Reading an antibody interface on a cupin domain

How does an antibody grip a surface where lysines and acidic residues lie side by side, with only scattered nonpolar patches? A charge that suits one neighbor may repel the next, and burying a polar group costs it its water. The site here spans strands and loops of a bacterial cupin type-2 domain-containing protein, and the binder is an antibody Fv.

Target: MEVIFVKVVKRSEIDTKSSLSVVITKDNAGAENCQAGIGRLQVGKSVPGEGFSKHPTEEICLILKGKIKVETQDKVEYISEGDLVFIPKNEEHKNTNIGDVEAEIFWVTSPPTL

Starting binder: VH: QVQLQQSGSELVRPGASVKLSCKASGYTFTDHLIHWVKQRPGQGLEWIGTINPKNGDTYYDEKFKNKATLTVDTSSSTAFMQLSSLTSEDSAVYFCTRKSIDGRGFGALAYWGQGTLVTVSA VL: QAVVTQESALTTSPGETVTLTCRSSTGPILDGMDLNWVQEKPDHFFTGLIGDIKKRAPGVPARFSGSLIGHKAALTITGAQTEDESVYFCALLEALLGVFGGGTKLTVL

Folding the sequences together gives this model.
Amino acid sequence: MEVIFVKVVKRSEIDTKSSLSVVITKDNAGAENCQAGIGRLQVGKSVPGEGFSKHPTEEICLILKGKIKVETQDKVEYISEGDLVFIPKNEEHKNTNIGDVEAEIFWVTSPPTL
Amino acid sequence: QVQLQQSGSELVRPGASVKLSCKASGYTFTDHLIHWVKQRPGQGLEWIGTINPKNGDTYYDEKFKNKATLTVDTSSSTAFMQLSSLTSEDSAVYFCTRKSIDGRGFGALAYWGQGTLVTVSA
Amino acid sequence: QAVVTQESALTTSPGETVTLTCRSSTGPILDGMDLNWVQEKPDHFFTGLIGDIKKRAPGVPARFSGSLIGHKAALTITGAQTEDESVYFCALLEALLGVFGGGTKLTVL
């Protein structure tokens, strides 16, 4: 069994150009049961671009900046800085940046699939 | 201090085009969206559209997508709205406006230009 | 597509508390929506008061507050002053476009 150390990724080390940055993984941190990263969504853009997406993971998000409209099959939620969001496994969802600034989202998924 | 200085009034003929300007000062022009609003006497306010000066992306209300064209010139910190195929229905005061947004993205439509009167007359 | 509805006129007196409301035809106004209040003073002088339902713009007096009341947005003026006589518009923005209400003419007597 490898010795696993506390992994620190400074904010300045995180790629600011990608819409999705996977920051904590098994490969770089020894994370066995989760992955984490930063998502970025430009003003007026949606993820996915069309329709809905789903994943075989549970996801927790913290909104770091901006305003997001989250649509699921049954409801619409409006979330912004400081809000926590739980997305159940296989829940269809679509996120749209409805604010005036680029949105930044910290996310964690379990199990890790990337 | 944030200021939006709009161009002077226009008297134009039906069928012509006019280009209105909104010169921004007191902030980084590319950091904030510019919105355009129409006010006719007794008709209230109508949203025309929005432009993102950072990349030039535009968003138009359905009623104005064949009437208005929004552009920016970042070197002069100026937003423009061209109105085409003018009719008497286009006689109005036109405003540009910008939000006061904080670092978290919350804000109000705090800053307004003084308005540009467009009169369409034969 | 949304129709935004406001009281057409309200009357108050100096020192009184008055509440203006704003509703959307597409459904309740929810926390997180981009709901704005704008004041028009005489000679087409516009200034924004409130955004994101509750966020006061810089320099706006504390007597102005925004809130949700049931399914509506509300602008409350606590201790109205004579200079608050104006037309007040609400605007609901979504996808970087907005819809204005018809405006509320507030008279302070």

All structures are computer models, and all binding outcomes are predictions drawn from them, not measurements. H: and L: mark the binder's heavy and light chains, each numbered sequentially; unprefixed residues belong to the target. Each candidate is built from and compared with the reference, the best design so far.

Problem 1. The swaps are L to W at position H:33, R to A at H:104 and L to T at L:30. The old residues respectively touch D100, form a salt bridge with E81 and rest against Y78. Is predicted binding better afterward, or not? Solution. Not. It's far worse, and the candidate cannot be placed reliably on the target. Added bulk, lost charge or lost nonpolar contact could each be responsible.

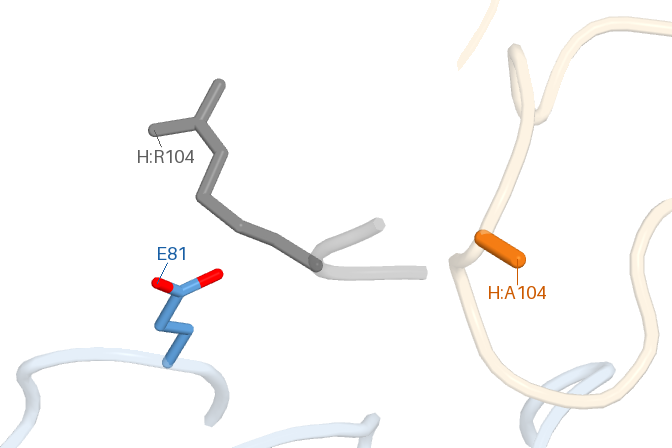
R to A at H:104 near E81, overlaid on the reference pose, with the old side chain gray, the new one orange and target residues blue. Throughout, dashed lines are the polar contacts of just the one model drawn; the description keeps to bonds found in a majority of the models.

Problem 2. Take L to R at position L:30, A to G at L:95 and G to A at L:98. The leucine touches Y78, the alanine grazes I98, and the glycine has no lasting contact. Do these swaps make a better binder in the model? Solution. Yes, they do, and this becomes the reference. L:R30 hydrogen-bonds to the V76 backbone, L:G95 makes a backbone-to-backbone hydrogen bond with I98, and L:E94 now touches I98; L:A98 makes no steady contact. The new bonds plausibly outweigh H:R104 losing its salt bridge to E81, but no swap can be credited alone.

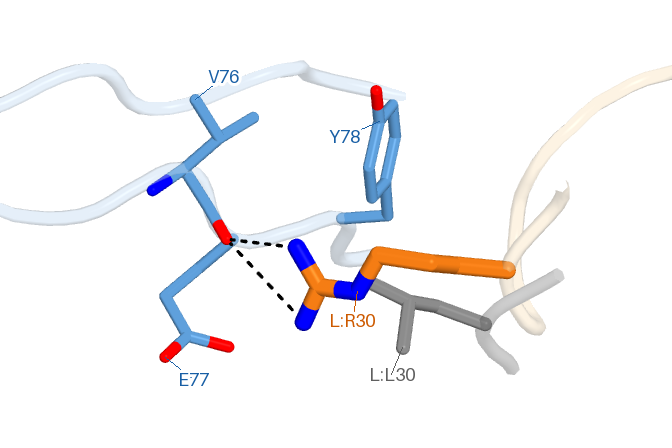
L to R at L:30, with V76, E77 and Y78.

Problem 3. H:I101, in CDR-H3, lies against D100. Is predicted binding gained or reduced with I to L at position H:101? Solution. Gained, and the leucine is carried forward. It still touches D100, while H:L33 loses a contact with V43. The contacts don't explain the gain; leucine's different branching may simply fit better.

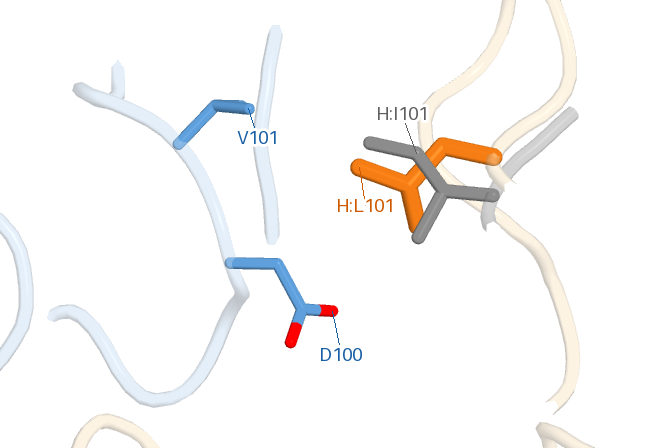
I to L at H:101, with D100 and V101.

Problem 4. L:D52, in CDR-L2, forms a salt bridge with K67. Can you assess whether D to G at position L:52 gives a better or a worse binder? Solution. A far worse binder is predicted. Glycine holds no contact, H:L101 leaves D100, and L:R30 loses its bond to V76. New bonds from H:R104 to S80 and D83, and from the L:G32 backbone to K67, fail to compensate. K67 probably needs its acidic partner.

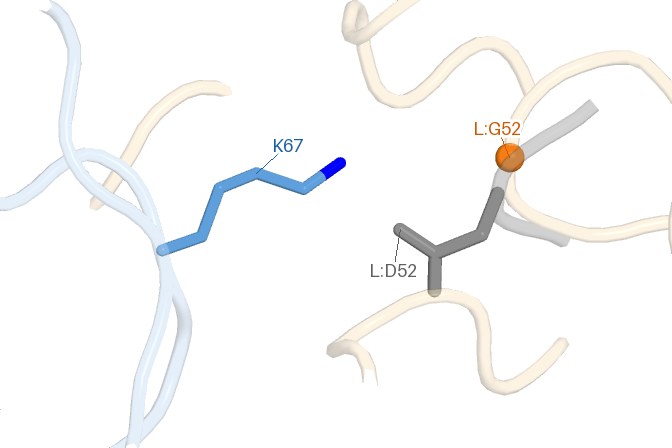
D to G at L:52, with K67.

Problem 5. Consider R to L at position L:30 and G to A at L:95. The arginine bonds to V76 and touches Y78; the glycine bonds to the I98 backbone. Is modelled binding better afterward, or not? Solution. Not better; about unchanged, so the reference stays. Leucine keeps only the Y78 contact, and H:L33 leaves D100. Alanine keeps the backbone bond and adds side-chain contact with I98, so gains and losses may cancel.

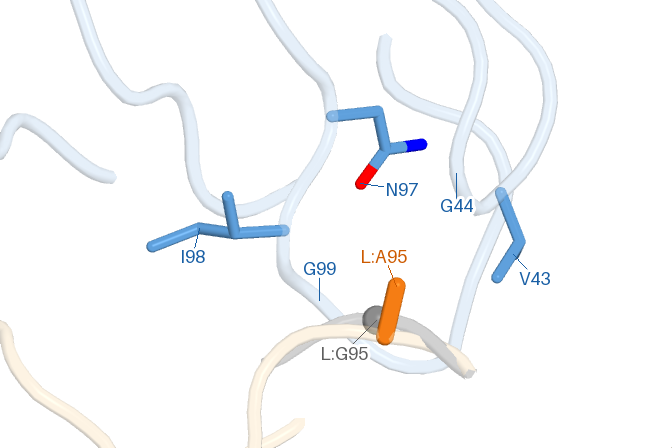
G to A at L:95, with V43, G44, N97, I98 and G99.

Problem 6. H:G105 skims K67 and D100, and H:F106 presses against K67. Do G to D at position H:105 and F to D at H:106 make a better binder? Solution. No, a far worse one by prediction, with no trustworthy placement. Acids near a lysine look attractive, but these may repel D100 and each other, and the ring's nonpolar surface is gone.

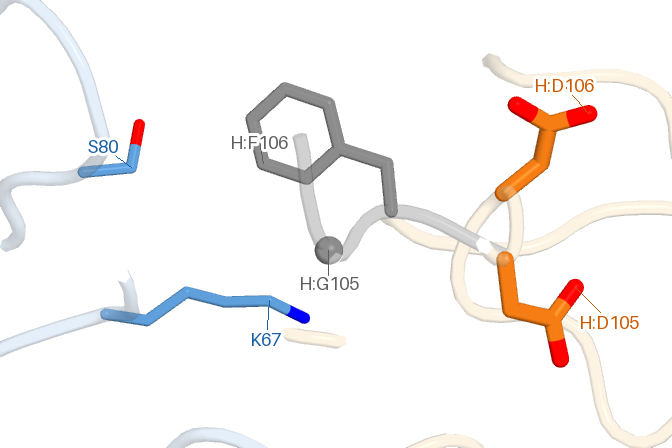
G to D at H:105 and F to D at H:106, overlaid on the reference pose, with K67 and S80.

Problem 7. H:F106 lies against K67, while L:R30 engages V76 and Y78. Is predicted binding gained or reduced with F to L at position H:106 and R to I at L:30? Solution. Reduced. Leucine hardly reaches K67, and isoleucine keeps Y78 but loses the hydrogen bond. Candidate 5 tolerates losing that bond, so suspicion falls on removing the ring, which can cover a lysine's hydrocarbon stem.

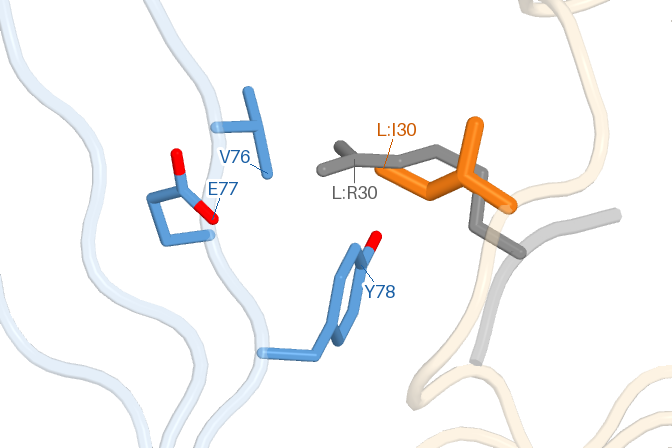
R to I at L:30, with V76, E77 and Y78.

Problem 8. The swaps are L to Y at position H:101, E to I at L:94 and L to K at L:96. The old residues respectively touch D100, pair with K69 while touching I98, and touch V43. Would you expect a better or a worse binder? Solution. A far worse binder is computed, without a dependable pose. Tyrosine may crowd D100, isoleucine cannot neutralize K69, and lysine suits nonpolar V43 poorly; their effects cannot be separated.

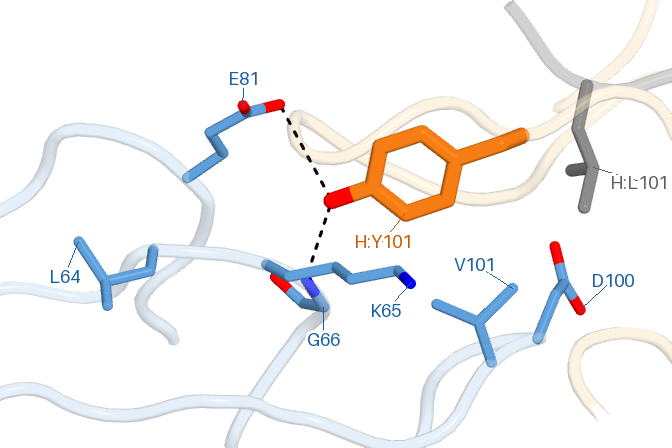
L to Y at H:101, with L64, K65, G66, E81, D100 and V101.

Problem 9. H:G103 lightly contacts E81, and H:R104 now hydrogen-bonds to its backbone. Is predicted binding better after G to L at position H:103 and R to Y at H:104, or not? Solution. Not. It's far worse. Leucine just brushes K65, and tyrosine lies against E81 without the bond. The loop may need glycine's flexibility, arginine's polar tip, or both.

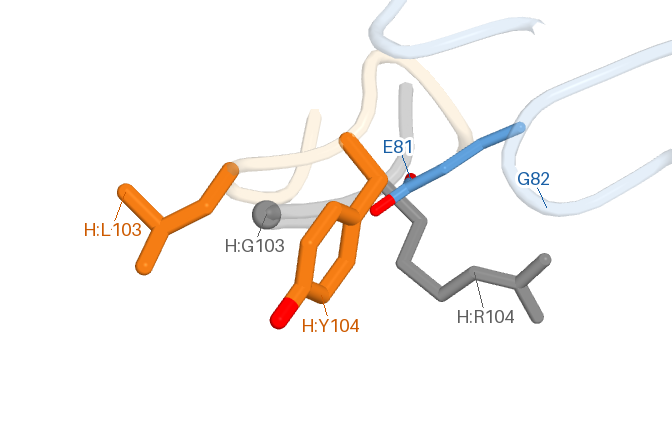
G to L at H:103 and R to Y at H:104, with E81 and G82.

Problem 10. L:D52 pairs with K67. Does D to T at position L:52 make a better binder? Solution. No, the model gives a far worse one. Threonine makes only glancing contact with K67. Together with the glycine result, this suggests that a neutral polar group cannot replace the charge.

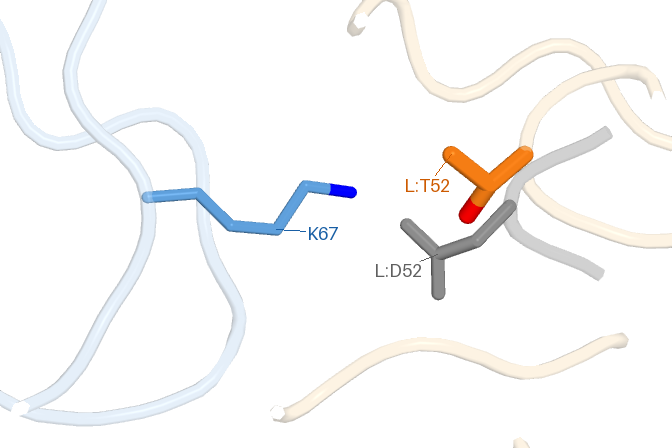
D to T at L:52, with K67.

Problem 11. In CDR-L3, L:G95 bonds to the I98 backbone, and L:L97 has no lasting target contact. Is computed binding gained or reduced with G to A at position L:95 and L to A at L:97? Solution. Gained, and both swaps enter the reference. L:A95 keeps the bond and sets its methyl against I98, this time with L:R30 retained. That added contact may help, though L:A97, still out of contact, could act through loop shape.

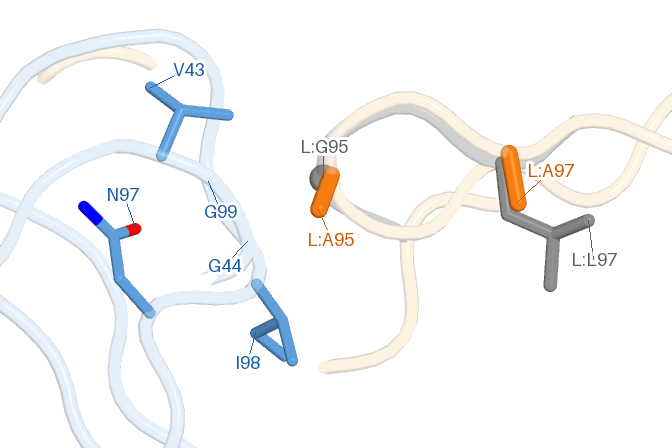
G to A at L:95 and L to A at L:97, with V43, G44, N97, I98 and G99.

Problem 12. L:G32 skims Y78 and I98, and L:D34 sits near the like-charged D100. Do G to T at position L:32 and D to S at L:34 give a better or a worse binder? Solution. A far worse binder is predicted. Threonine touches Y78 and bonds to K67 through its backbone, while serine grazes K67 and D100. But the pose shifts, parting H:F106 from S80 and L:R30 from V76. Threonine may need too much room, or the aspartate may help offset nearby lysines.

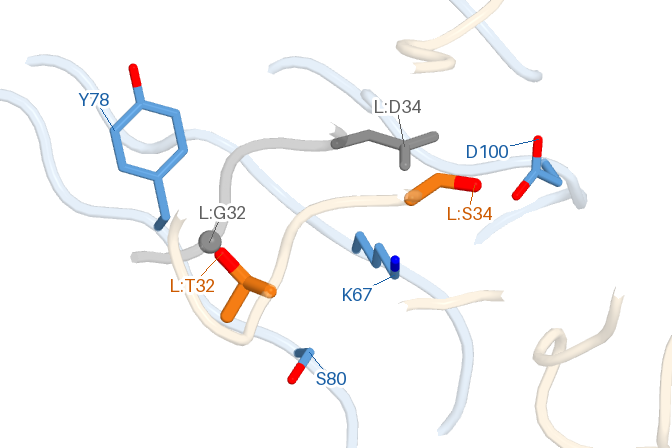
G to T at L:32 and D to S at L:34, with K67, Y78, S80 and D100.

Problem 13. Take L to I at position H:101, R to F at L:30 and D to L at L:52, replacing the partners of D100, of V76 and Y78, and of K67. Is modelled binding better, or not? Solution. Not. It's far worse, with no credible pose. Losing the K67 salt bridge is the likeliest cause, given candidates 4 and 10, though the other swaps may contribute.

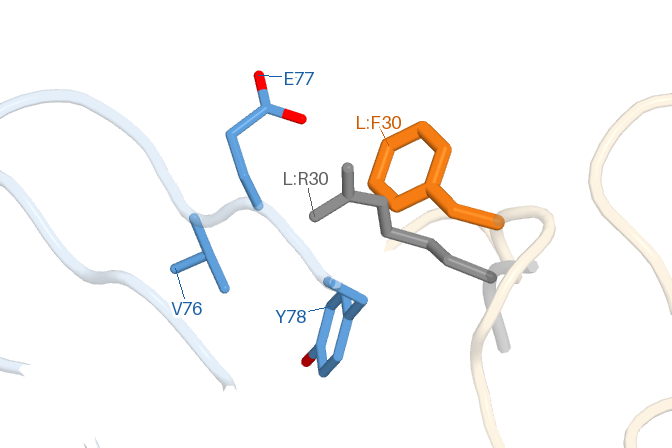
R to F at L:30, with V76, E77 and Y78.

Problem 14. H:N55, in CDR-H2, makes faint contact with Q42. Does N to S at position H:55 make a better binder? Solution. No, a worse one is predicted. The shorter serine loses that contact, although salt bridges appear from H:R104 to E81 and L:R30 to E77. The contacts leave the decline largely unexplained.

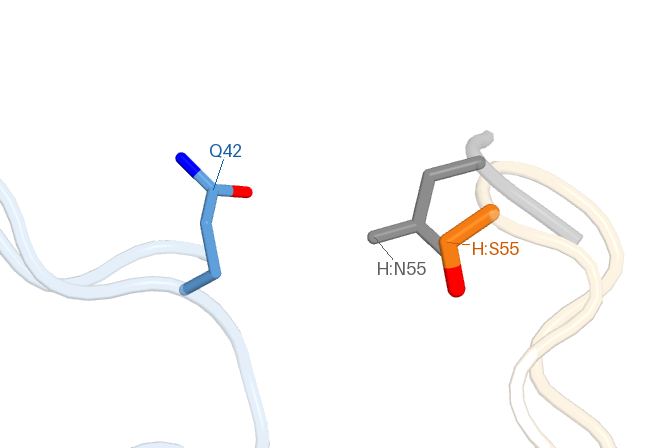
N to S at H:55, with Q42.

Candidate 11 is the overall best, with a confidently modelled interface and predicted binding far better than the start's. It differs by H:L101, L:R30, L:A97 and L:A98; L:95 has returned to alanine.

Final binder: VH: QVQLQQSGSELVRPGASVKLSCKASGYTFTDHLIHWVKQRPGQGLEWIGTINPKNGDTYYDEKFKNKATLTVDTSSSTAFMQLSSLTSEDSAVYFCTRKSLDGRGFGALAYWGQGTLVTVSA VL: QAVVTQESALTTSPGETVTLTCRSSTGPIRDGMDLNWVQEKPDHFFTGLIGDIKKRAPGVPARFSGSLIGHKAALTITGAQTEDESVYFCALLEALAAVFGGGTKLTVL

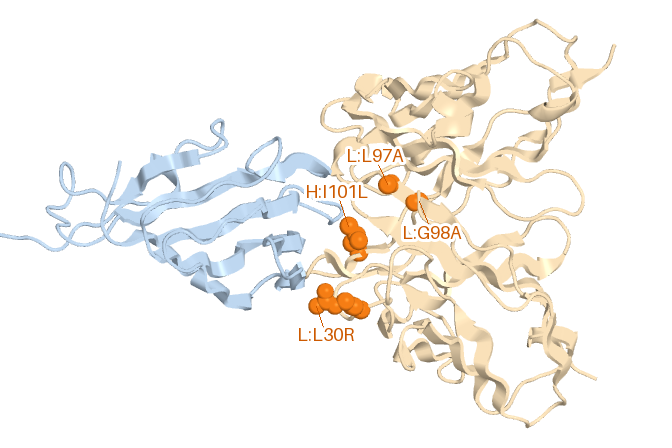
The whole final complex, target pale blue and binder pale orange, with side chains that differ from the start as orange spheres.

For this target, the predictions most clearly favor an acid at L:52 facing K67. L:E94 and H:D57 likewise pair with K69 and K45, and H:K99 with D100, though none is tested alone. Leucine is preferred to isoleucine at H:101, beside D100. Less certainly, the predictions favor a ring at H:106 over K67, arginines at L:30 and H:104 bonding to the target's backbone, and a small residue at L:95 against I98. Nonpolar L:M33, L:L96 and H:L33 cover Y78, V43 and D100, and asparagine does better than serine at H:55. The changes to avoid are neutralizing L:52 and, on evidence from combined swaps, adding acids to CDR-H3 or enlarging the glycines at H:103 and L:32.